# Mutating a minibinder against an SIS domain-containing protein

The target is an SIS domain-containing protein.

Target sequence: MTCLKAGRKILVRGNGGSAADAQHFVAELTIRFERERRPLPAICLNANTSSLTAGANDYGYERVFSRQIQALGNKGDVLIAITTSGTSRNILEALKTATEQGLHTICLNGRDGGKVTGVTHNIIVLQQNTARIQESHIAIIHTWCALIDDAFGDAS

Starting binder: MSERRDRLFRRFVKALARIGGIGSRPESKDDIDDGKLYVIRWFAERFDPLSEEEEEEREEDAADIFERAFEIAVLLIEALEEDDD

All structures and binding effects here are computed rather than measured.

## 1. D48L/A73I

Predicted affinity for D48L/A73I goes down, and the starting binder remains the running best. Loop residue D48 hydrogen-bonds to the backbone of target L126 and Q128, while A73, in helix 3, rests against target L147. The mutant has no reliable modelled pose, so I cannot say which contact gives way.

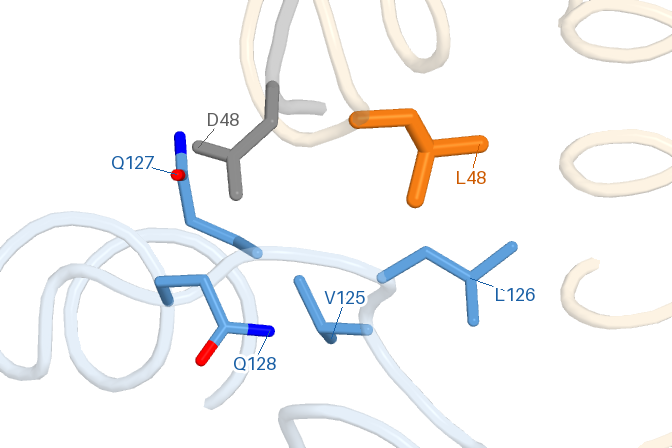
D48L overlaid on the earlier pose near target V125 to Q128, with the old side chain gray, the new one orange and target residues blue. Here and below, any dashes link polar atoms that lie close in one sampled model; the text goes by what most predictions agree on, which may be fewer bonds.

## 2. E71Q/E81G

My guess from the model is that E71Q/E81G weakens binding. Q71 still lies against target H121. Glycine at 81 gives up packing on target F152 for a backbone hydrogen bond to target R38. Farther away, binder F47 leaves target V125 and L126, so the cost may not be local.

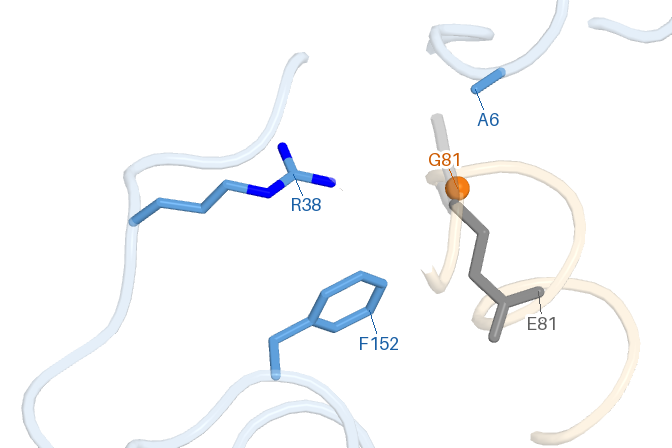
E81G with target A6, R38 and F152.

## 3. A15H/L50S

Grafting on A15H/L50S improves the predicted grip, giving a new running best. In helix 1, alanine only grazes target A146, whereas histidine packs against A146 and L147 and hydrogen-bonds to target D150. Position 50 makes no lasting contact either way, so the histidine is the likelier contributor, though it is not tested alone.

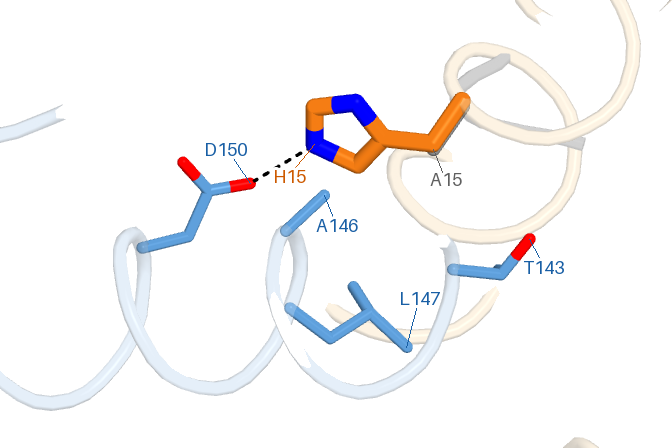
A15H with target T143, A146, L147 and D150.

## 4. W42N/F47I

As for W42N/F47I, it is predicted to bind more loosely. The small, polar asparagine loses the contact that W42, in helix 2, makes with target A139. I47 keeps target V125 but trades packing on L126 for a backbone hydrogen bond, which binder D48 loses. Either missing aromatic ring could matter.

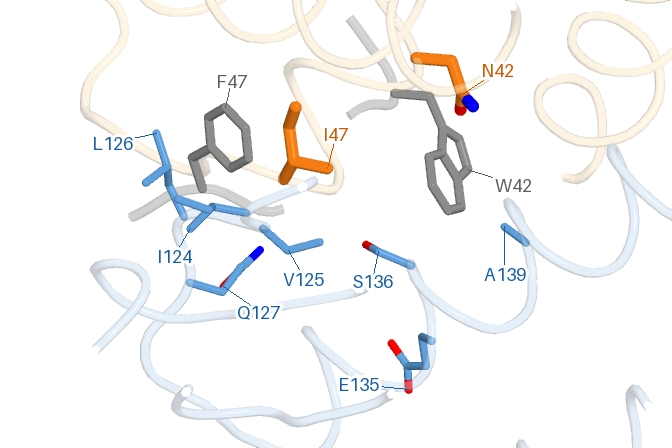
W42N/F47I with target V125, L126, S136 and A139.

## 5. D61E/E81K

The D61E/E81K mutant binds less tightly than the running best in the prediction. Position 61, in helix 3, still touches target L126, position 81 still touches target F152, and binder D85 gains a salt bridge to target R38. These contacts do not explain the decline.

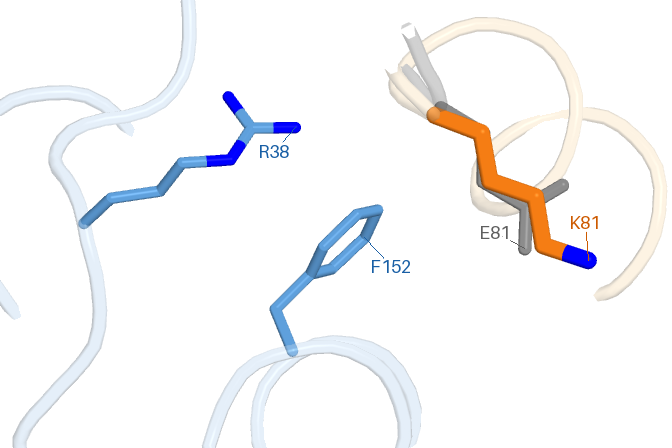
E81K with target R38 and F152.

## 6. H15F/F47V

Computed affinity drops with H15F/F47V. F15 packs on target H142, T143 and A146, leaving L147, and its ring cannot make histidine's hydrogen bond to D150. V47 gains a backbone bond to target Q127 but no longer covers V125 and L126. Both mutations remove plausibly useful contacts.

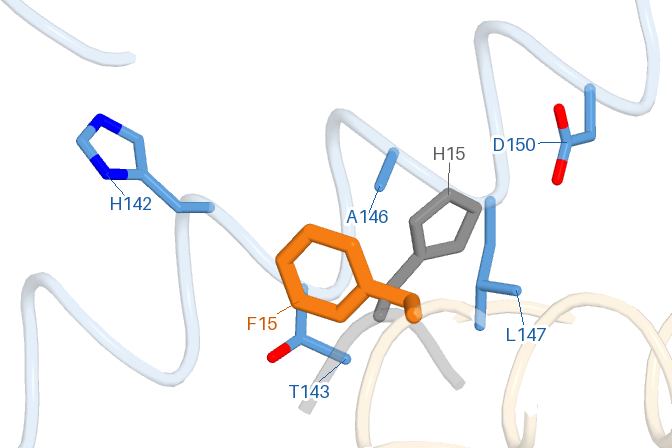
H15F with target H142, T143, A146, L147 and D150.

## 7. L16F/S51F

I expect L16F/S51F to strengthen binding, and it becomes the running best. In helix 1, F16 extends leucine's contact with target T143 to A139 and I140. In the loop, serine has no steady partner, but F51 lies against target R111, D112 and L126 through Q128. Both rings probably bury additional surface, and their shares cannot be separated.

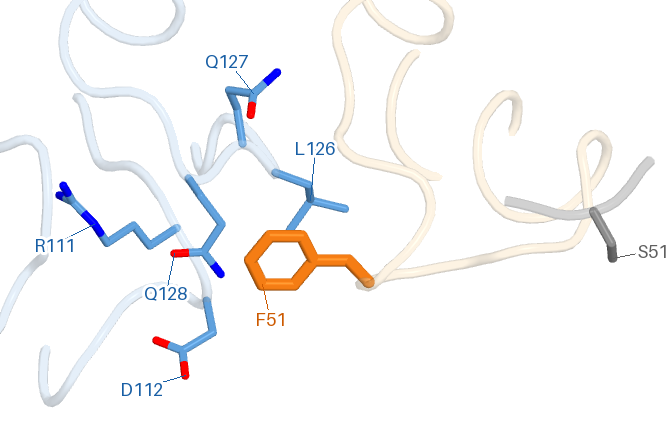
S51F with target R111, D112 and L126 to Q128, the old binder overlaid on the new pose.

## 8. D48S/D83N

Adding D48S/D83N greatly loosens the modelled grip. S48 loses the backbone pairing with target L126 and only brushes Q127, while nearby binder F51 slips off target R111. In the tail, N83 picks up target G7 and R8. I suspect aspartate holds its loop in shape, and the new tail contacts cannot compensate.

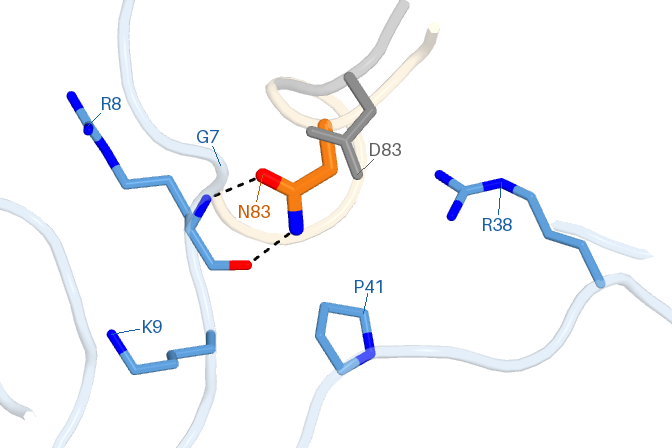
D83N with target G7, R8, K9, R38 and P41.

## 9. R11E/H15L

With R11E/H15L, predicted binding is much looser. Both positions in helix 1 face target D150. Glutamate replaces arginine's salt bridge with a like charge, and leucine keeps target A146 and L147 but forfeits the hydrogen bond. D150 thus loses its polar partners and gains a repulsive neighbour, a likely reason for the fall.

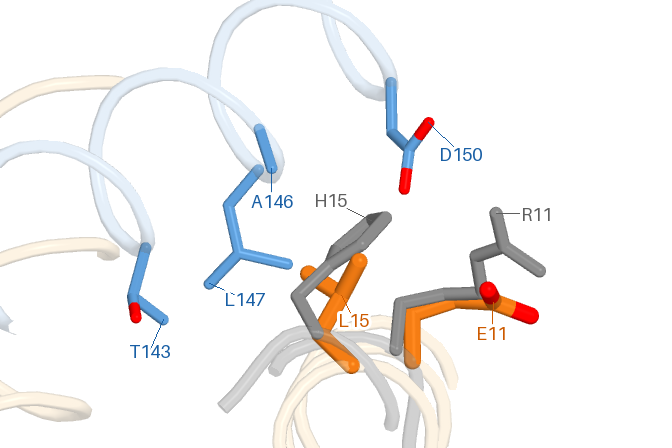
R11E/H15L with target T143, A146, L147 and D150.

## 10. R46M/I72Y

R46M/I72Y is computed to bind far less tightly than the running best. M46, in helix 2, loses the backbone hydrogen bond to target Q127. In helix 3, Y72 reaches target N122 but leaves W144, and binder F16 comes off target A139 and I140. Tyrosine may be too bulky for this site.

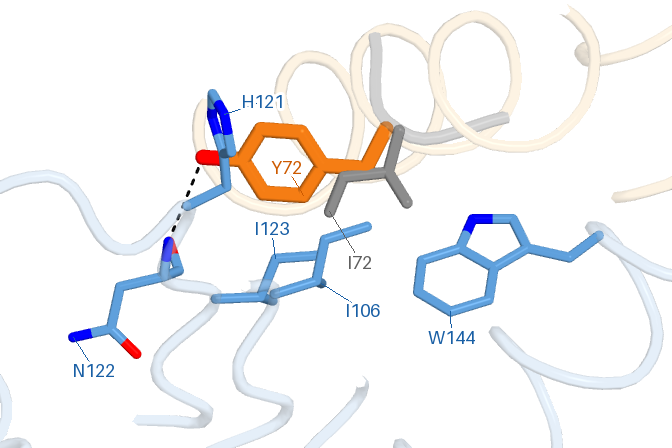
I72Y with target I106, H121, N122, I123 and W144.

## 11. R46K/F51I

Predicted affinity falls sharply for R46K/F51I. K46 keeps the bond to target Q127 and adds a salt bridge to E135, though it sits near the positive target R132. I51 holds none of the phenylalanine's contacts with the target loops, which looks like the larger loss.

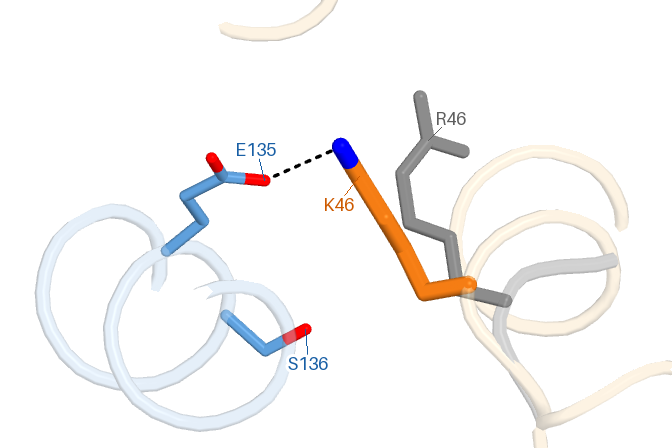
R46K with target E135 and S136.

## 12. R46Q/I72V

My reading of the prediction is that R46Q/I72V strengthens binding, and it takes over as the running best. Q46 retains the backbone bond to target Q127 without the positive charge. V72 keeps target I106, H121 and W144 but releases I123. The contacts offer no clear explanation, although a smaller side chain may let helix 3 settle more comfortably.

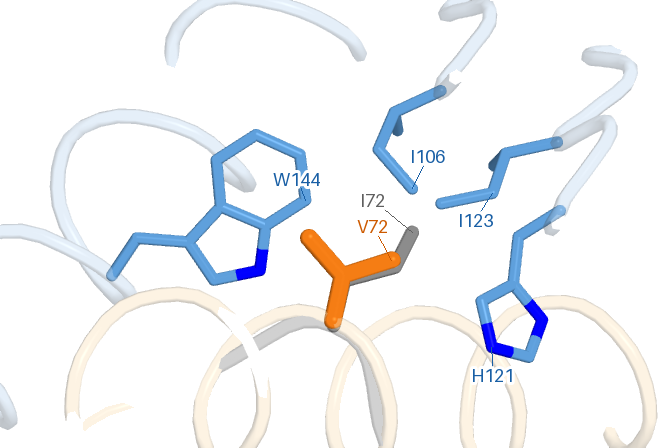
I72V with target I106, H121, I123 and W144.

## 13. R11Q/A69S

Introducing R11Q/A69S leaves the predicted grip about unchanged, so the running best stays. Q11 still packs on target D150, losing the salt bridge but also an unfavourable approach to target R35, and these effects may cancel. S69 preserves alanine's backbone hydrogen bond to target W144.

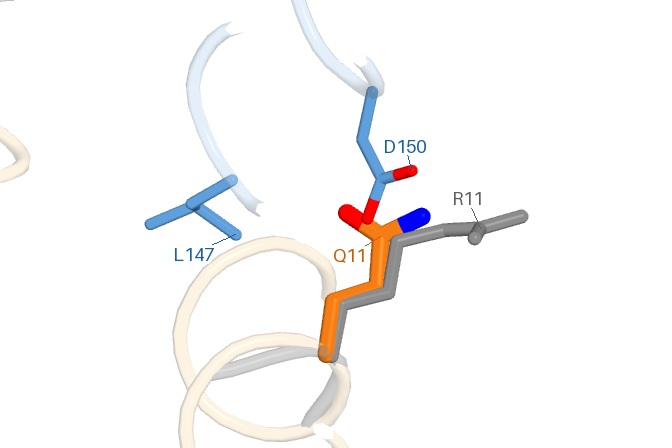
R11Q with target L147 and D150.

## 14. D48K/A79V

For D48K/A79V, the model gives much looser binding. K48 loses hold of target L126 through Q128. V79, in helix 3, packs on target R8 and V78 but loses alanine's backbone pairing with R8. Leucine, serine and lysine at 48 all appear in weaker mutants, which points to the aspartate, though each comes with another mutation.

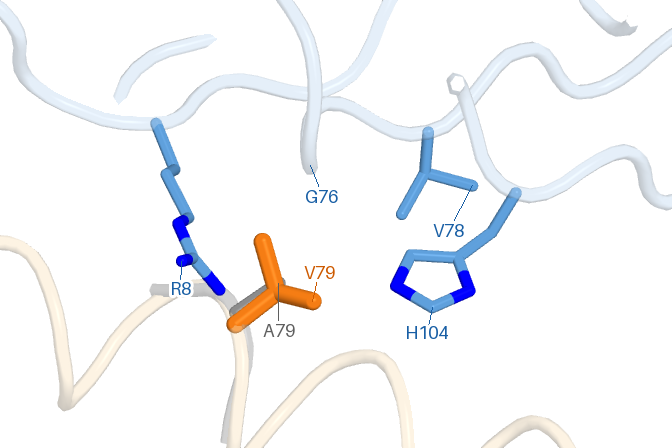
A79V with target R8, G76, V78 and H104.

## 15. V72T/L76M

The V72T/L76M mutant is expected to bind less tightly than the running best. Threonine puts a hydroxyl beside target I106 and W144 and loses H121. M76 reaches target F25 but gives up V78 and I148. This hydrophobic patch may prefer the branched, nonpolar originals.

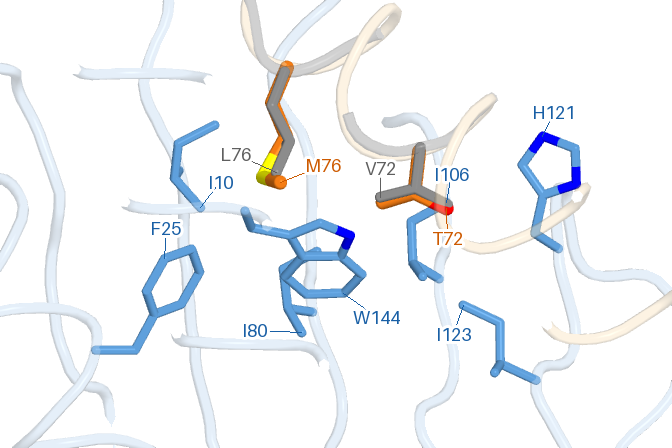
V72T/L76M with target I10, F25, I80, I106, H121 and W144.

## 16. I19E/F47Q

Computed affinity for I19E/F47Q goes down steeply. E19, in the loop after helix 1, abandons target A139 and approaches the like charge of target E34. Q47 keeps target L126 but loses V125. Both mutations put polar groups where nonpolar side chains pack, which is probably costly.

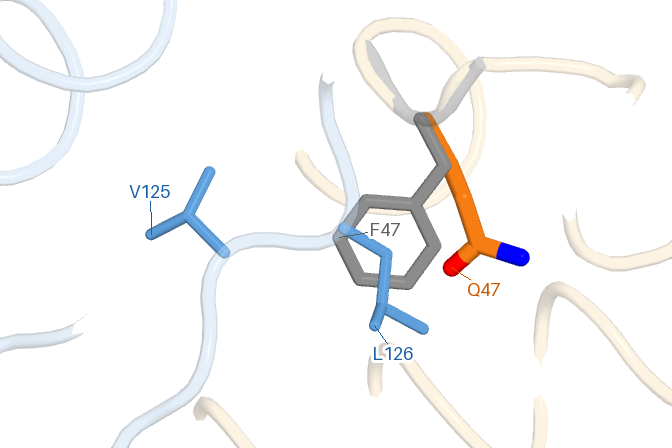
F47Q with target V125 and L126.

## 17. I19E/D84H

I expect I19E/D84H to weaken binding greatly. E19 again leaves target A139, this time lying against H142. Position 84, in the tail, has no stable target contact before or after. With a similar fall in the previous mutant, I19E is the likely cause.

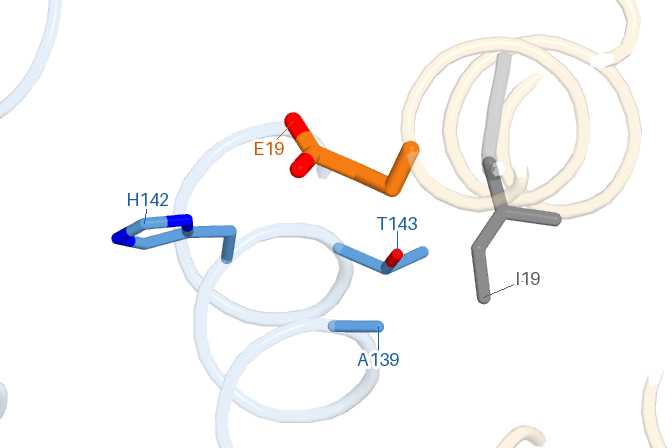
I19E with target A139, H142 and T143.

## The best design and what the predictions favor

The overall best is mutant 12, which carries A15H/L16F/R46Q/L50S/S51F/I72V. It is predicted to bind far better than the start, with a confidently modelled interface.

Final binder: MSERRDRLFRRFVKHFARIGGIGSRPESKDDIDDGKLYVIRWFAEQFDPSFEEEEEEREEDAADIFERAFEVAVLLIEALEEDDD

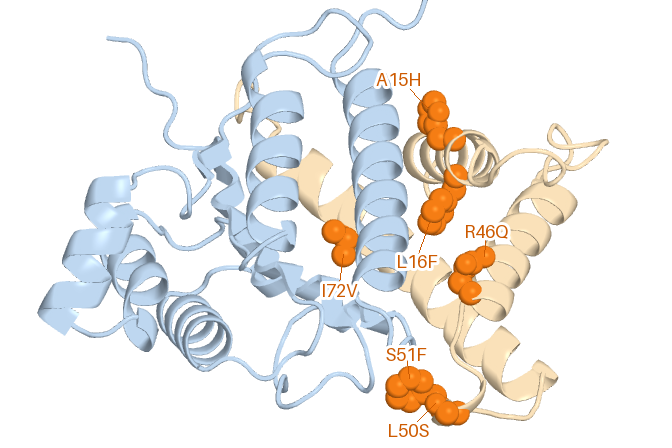
The final complex, with the target pale blue, the binder pale orange and side chains that differ from the start as orange spheres.

Along the target helix from S136 to D150, the predictions favor nonpolar packing from binder F12, F16, I19 and F43, with histidine at 15 to hydrogen-bond to target D150. Binder position 11 accepts arginine or glutamine. Acidic residues at 11 or 19 are best avoided.

Around target V125 to Q128, they favor phenylalanine at binder positions 47 and 51, aspartate at 48 with its backbone paired to target L126, and glutamine at 46. Smaller or polar replacements for either ring appear only in weaker mutants.

Binder helix 3 covers the hydrophobic surface around target I10, I106, W144 and F152 with V72, L76, I77 and L80. The predictions favor compact aliphatic side chains here, and argue against tyrosine or threonine at 72 and methionine at 76. Since the mutations come in pairs, each of these preferences remains an inference.